User: A phenylalanine on one of the target's helices lies against both helices of my 63-residue minibinder. The target is a predicted acetyltransferase from the Terrabacteria group.

Target sequence: MSVKLIRPTQHYAKQVMKYKEEMLANGDRLDGCASLEDVDSFEEWIDFENRLKKKFGEGYVPSEVFLCVRTEDDKVVGIIDYRHPLSPFLLQYGGNIGYSILPSERKKGYAGEMLKLLLPICKEYGDDRVLVCCERDNEASRRTIVKNGGVLENEIKDDIGLGECGTIQRYWIDITA

Starting binder: MRREERREIIKIVREALYKVLDELERIEDDDDDDDDDSEALFQHKMAELFILYDILSVFSSLS

The predicted pose of the binder on its target:
Amino acid sequence: MSVKLIRPTQHYAKQVMKYKEEMLANGDRLDGCASLEDVDSFEEWIDFENRLKKKFGEGYVPSEVFLCVRTEDDKVVGIIDYRHPLSPFLLQYGGNIGYSILPSERKKGYAGEMLKLLLPICKEYGDDRVLVCCERDNEASRRTIVKNGGVLENEIKDDIGLGECGTIQRYWIDITA
Amino acid sequence: MRREERREIIKIVREALYKVLDELERIEDDDDDDDDDSEALFQHKMAELFILYDILSVFSSLS
């Protein structure tokens, strides 16, 4: 099944809010969703992002959110975001990229394809490598990152409580081409 | 940290971020205050915005 990355539009609003509902019902975090968990509507989500972008200068991407859409049926199967440049907090704990996959669409290879499609976009924004972080016990995410060329730099203690396992793995993906 | 404590921290940070955005937009709409005190306030609020957003973005950044 082929997928593409697109920016959120009103056409996908209902799917995005259903994505949020399915994720929360499954007990999942909405990683890579740019605070979608904390808004009550698609319009609020988009408005917050737009207000932020207006304040950040040229060359800063506080949050660039993409929907991963399956082309055959126009279904949102994942959400991925990109942040550039790395702040001290992002460099230490969070990285450039976060993502999630709709629970009903997992284990179909979409996470790997979604990340692969984002890398050229990161290059266009001026990155030569990107940092992607996951919890140590998140084998699915680790495999996705490594499949896309991620190389483990180190592990750190999760002193600020980002996840639940207590250890974060930091991977670099080289995107020079 | 427990999931519920993390969500409460995120909520507090996000609410603070909205307040800073509101203040920045108010300052920008009032161009009559184009003195040194207004510029200092604007830069202070921009610094607050960057810090608050950095914290918020880290808490949603894992994969």

How do they fit together?

Model: That phenylalanine is F48. Binder helix 1 runs past it and the target's charged E37, D38, E44, R51 and K55. Helix 2 meets target F48, F56 and F89, and the binder's tail reaches the strands around target Y99 and C133. All structures and binding effects discussed here are computed predictions rather than measurements.

User: What does R7H, in helix 1, do?

Model: The candidate ranks about level with the start, which remains the current lead. Arginine's salt bridge with target E37 becomes a hydrogen bond from histidine, so a full positive charge seems unnecessary here.

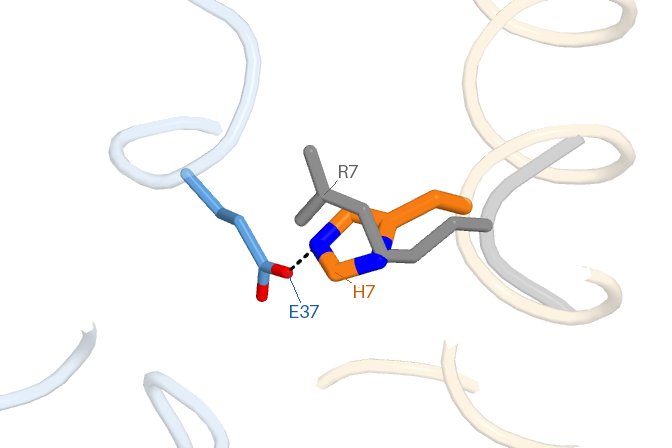
R7H beside target E37, with the old side chain gray, the new one orange and the target's residues blue. Dashes in these pictures mark polar contacts in a single prediction; the description keeps to bonds found in a majority of the models.

User: And S61A, at the end of helix 2?

Model: Computed binding is essentially unchanged, and serine stays. Alanine still rests against target G94 and keeps the hydrogen bond to target R83, which uses the binder's backbone and needs no hydroxyl.

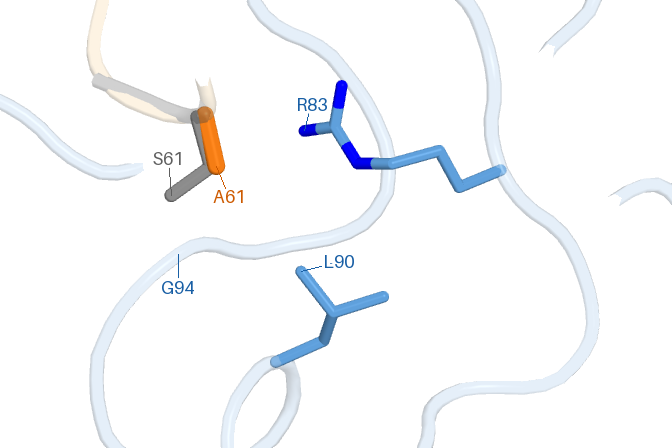
S61A with target R83, L90 and G94.

User: What about shortening an acid in helix 1 with E25D?

Model: Predicted affinity holds steady, so the swap is not kept. Aspartate preserves the salt bridge to target R51 and adds one to K55, with no evident benefit.

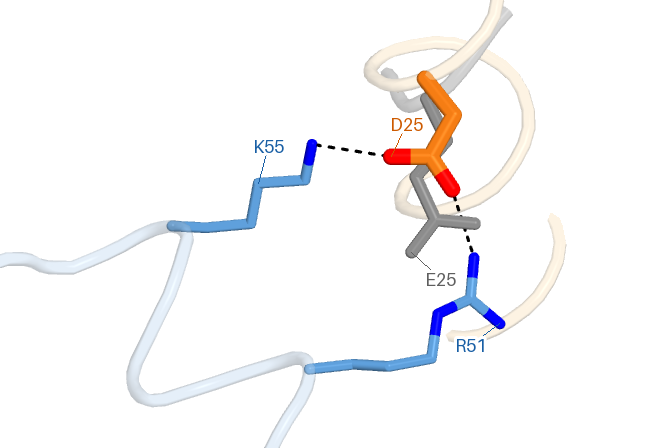
E25D with target R51 and K55.

User: How does L49D, in helix 2, fare?

Model: It ranks far lower and is dropped. Leucine lies against target K55, whereas the aspartate candidate cannot be placed reliably, leaving its contacts unknown. Leucine probably covers the lysine's hydrocarbon stem, where a carboxylate would be costly to bury.

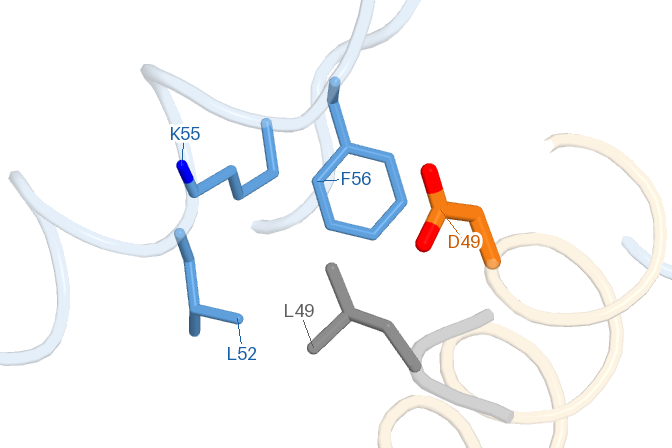
L49D laid onto the earlier design's pose, with target L52, K55 and F56.

User: And F59L, further along that helix?

Model: The ranking hardly moves, and phenylalanine stays. Its ring sits against target L162, while leucine only grazes L162 and R29. New contacts elsewhere, including binder L62 against target I168, may compensate.

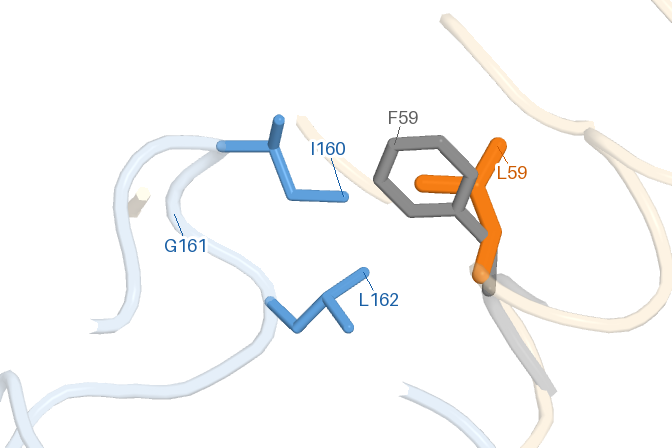
F59L with target I160, G161 and L162.

User: What happens with M1A, at the binder's N-terminus?

Model: Predicted binding is much the same, so the current lead stands. Methionine only brushes target I160, G161 and G163, and alanine makes no lasting contact, suggesting there is little to lose.

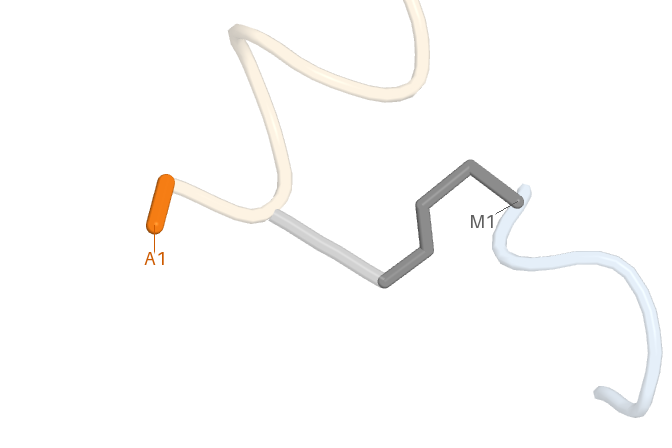
M1A with the old binder laid onto the new pose and no target residue near enough to draw.

User: And S63N, at the binder's other end?

Model: Predicted affinity rises, and this candidate becomes the current lead. Serine already hydrogen-bonds to the backbone of target I97. Asparagine reaches the backbones of target I97, Y99 and C133 and nestles against G98, Y99 and C134. Its own backbone keeps a bond to target C133 and trades those to N138 and S141 for one to E135. The longer amide, both donor and acceptor, likely suits the free backbone groups on these strands.

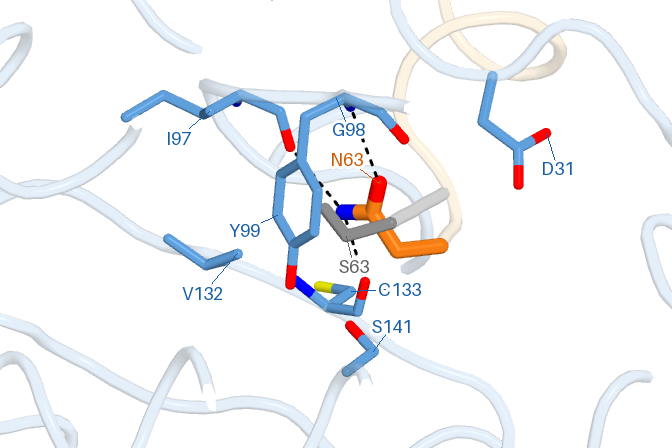
S63N with target D31, I97, G98, Y99, V132, C133 and S141.

User: On that background, what does S57H do in helix 2?

Model: Computed binding goes down sharply, so serine stays. Both residues touch target R83, and histidine adds a hydrogen bond to the target's S63. However, binder Y53 loses its bond to the backbone of target P62, and binder V58 leaves target Y93. The ring may be too bulky to let the helix settle.

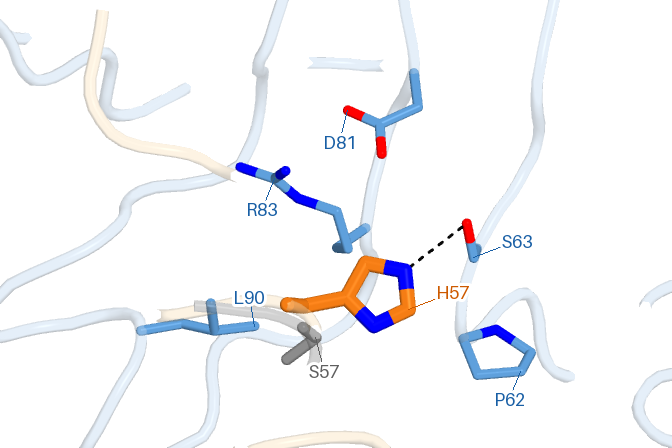
S57H with target P62, S63, D81, R83 and L90.

User: Back at binder position 49, what about L49M?

Model: It ranks alongside the current lead and is not adopted. Methionine keeps leucine's contact with target K55 and also reaches F56. Taken with the aspartate result, this suggests that hydrophobic character matters more than exact shape.

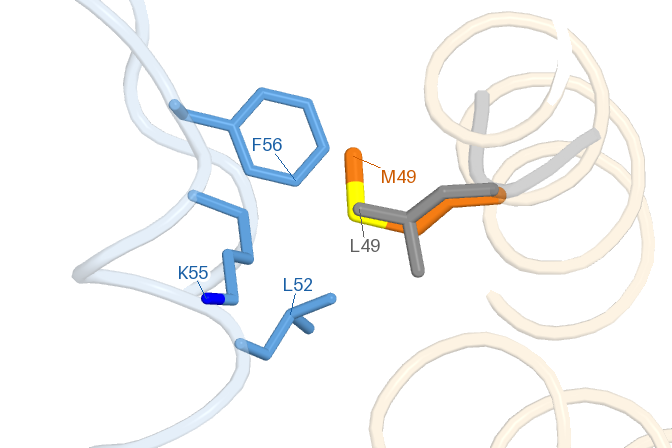
L49M with target L52, K55 and F56.

User: How about I10Y, in helix 1?

Model: The swap is predicted to impair binding and is discarded. Either side chain leans on target D38, so the local contact does not explain it. Binder R3 loses its salt bridge to target E164, perhaps because the larger ring shifts the helix.

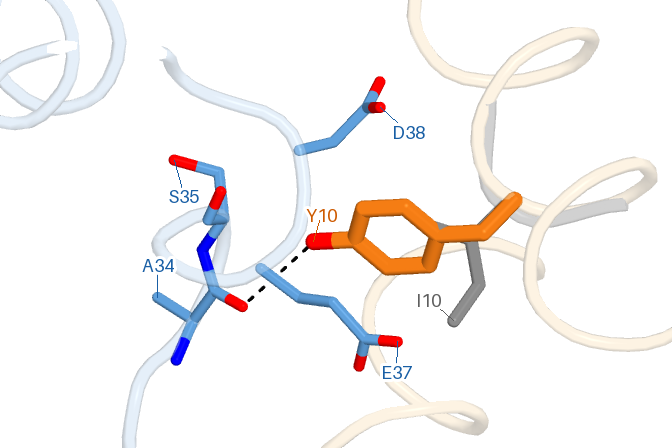
I10Y with target A34, S35, E37 and D38.

User: What if binder position 25 turns aromatic, with E25F?

Model: That candidate is less likely to bind, by the model, and glutamate stays. Phenylalanine lies against target R51, K55 and F56 but gives up the salt bridge to R51. Since aspartate preserves both bridge and ranking, negative charge appears to be what counts.

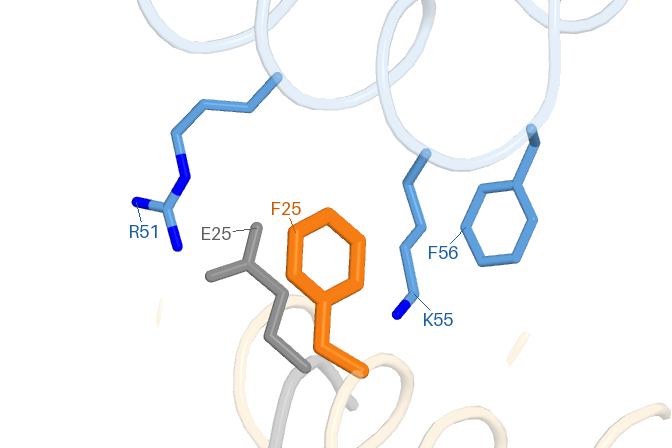
E25F with target R51, K55 and F56.

User: What does L62W do in the binder's tail?

Model: Computed binding stays about even, and leucine is retained. Leucine touches target C133, C134, E135, L162 and I168. Tryptophan leaves the cysteines but keeps the others, lies against target R29 and G163, and hydrogen-bonds to the backbone of Y93. The gains and losses seem to cancel.

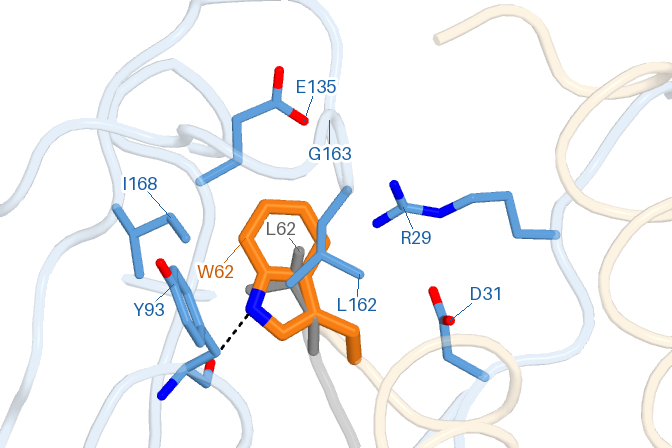
L62W with target R29, D31, Y93, E135, L162, G163 and I168.

User: And a smaller residue there, L62V?

Model: Predicted affinity falls, so the current lead is unchanged. Valine still meets target C134, L162 and I168 but misses C133 and E135, while binder S60 loses hydrogen bonds to target A34 and D81. Valine probably lacks the reach that leucine and tryptophan share.

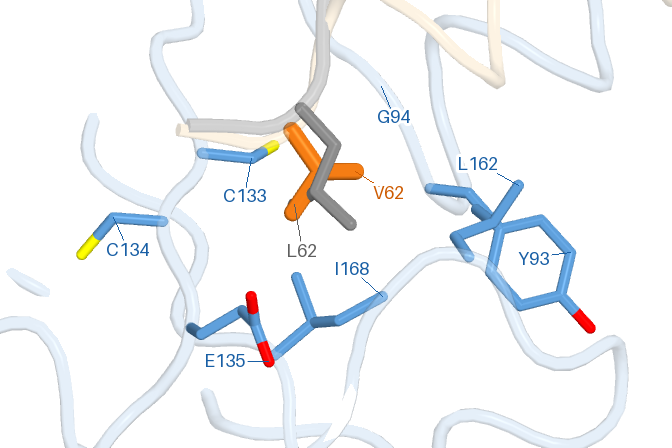
L62V with target Y93, G94, C133, C134, E135, L162 and I168.

User: What about R6P, early in helix 1?

Model: It ranks lower and is set aside. Although arginine sits near the like charge of target R29, it makes contact there and forms a salt bridge with target E37. Proline loses both and merely skims target G161. Lacking a backbone NH, it may also disturb the helix.

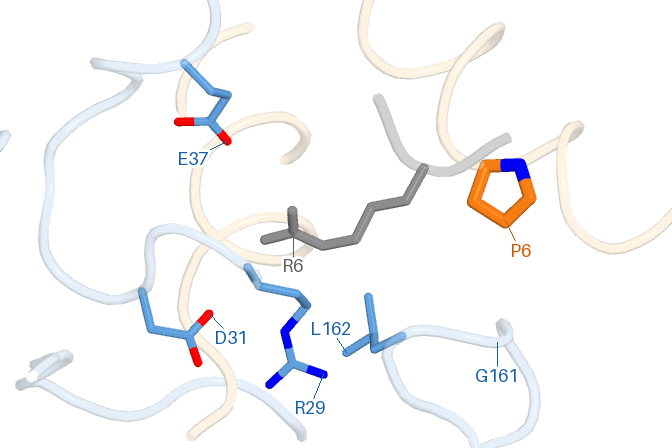
R6P with target R29, D31, E37, G161 and L162.

User: And L56T, in helix 2?

Model: Predicted affinity falls steeply, and leucine stays. It presses against target F48, whereas threonine finds no stable partner. A short, polar, branched side chain likely leaves that ring less well covered, and it is also less suited to a helix.

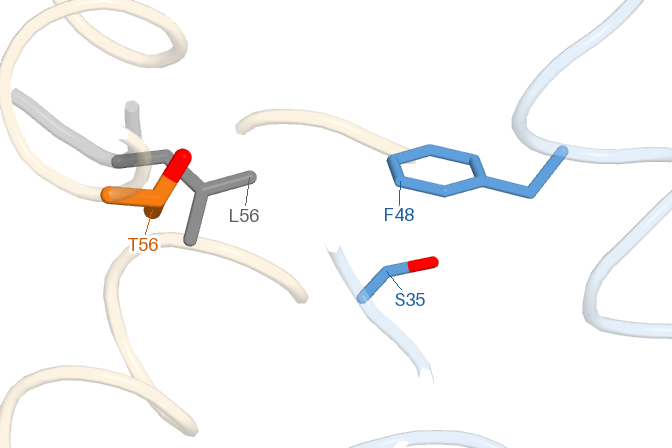
L56T with target S35 and F48.

User: How does K11H, in helix 1, fare?

Model: It is predicted to improve binding and joins S63N in the current lead. Lysine scarcely reaches target D38, while histidine both rests against it and hydrogen-bonds to it. A compact, well-placed donor may serve this acid better than a long, mobile charge.

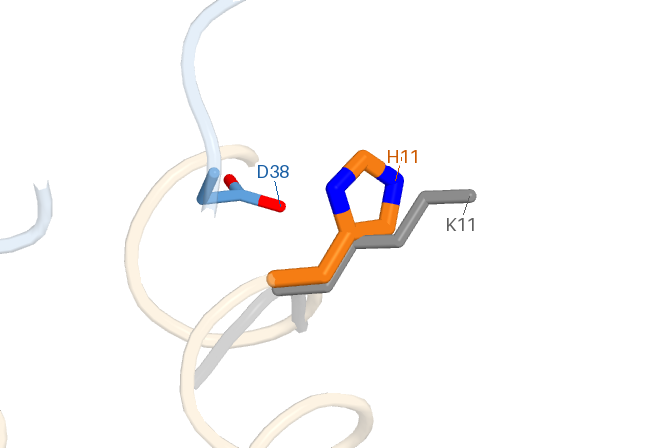
K11H with target D38.

User: What does F50S do in helix 2?

Model: There is little change in computed binding, and the swap is not kept. Phenylalanine contacts target F56 and Y60, while serine only grazes F56. The contacts do not clearly explain why losing the ring costs so little.

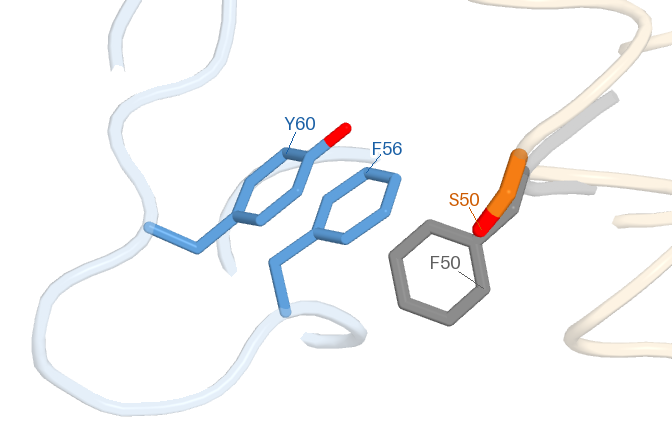
F50S with target F56 and Y60.

User: And R3N, at the start of helix 1?

Model: The candidate ranks about the same, so arginine remains. Asparagine keeps the hydrogen bond to the backbone of target G27 but loses contact with R29 and the salt bridge to E164. That bridge thus looks dispensable, and its loss alone is unlikely to explain the I10Y result.

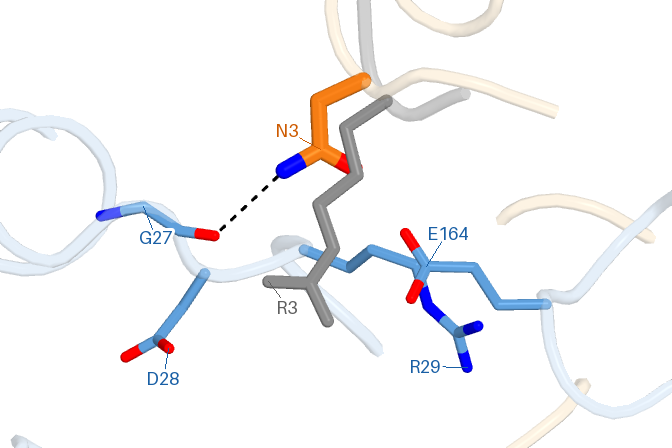
R3N with target G27, D28, R29 and E164.

User: Which design comes out best overall?

Model: The one carrying S63N and K11H, which ranks far higher than the start and has a confidently predicted interface.

Final binder: MRREERREIIHIVREALYKVLDELERIEDDDDDDDDDSEALFQHKMAELFILYDILSVFSSLN

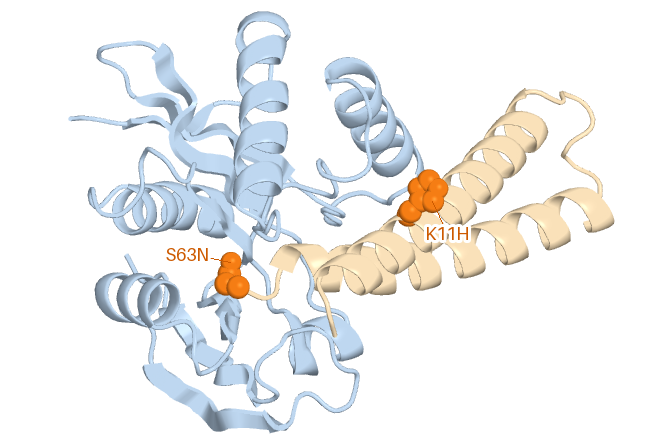
The whole final complex, with the target pale blue, the binder pale orange and side chains that differ from the start as orange spheres.

User: So what does this target want from a binder?

Model: The predictions favor a hydrophobic center, with binder L56 against target F48 and leucine or methionine at binder position 49 against target K55 and F56. Binder L17, Y18, L21 and Y53 also line that surface, though no swap tests them.

Around the center, they favor well-placed polar groups: asparagine at binder position 63 for the target's strand backbones, histidine at 11 for target D38, and an acid at 25 for target R51. Binder position 62 appears to need a hydrophobic side chain at least as large as leucine, and 57 a small one. Binder positions 1, 3, 7, 50, 59 and 61 tolerate the swaps tried.

In the binder, the predictions argue most strongly against aspartate at 49, threonine at 56 and histidine at 57. They also disfavor proline at 6, tyrosine at 10, phenylalanine at 25 and valine at 62.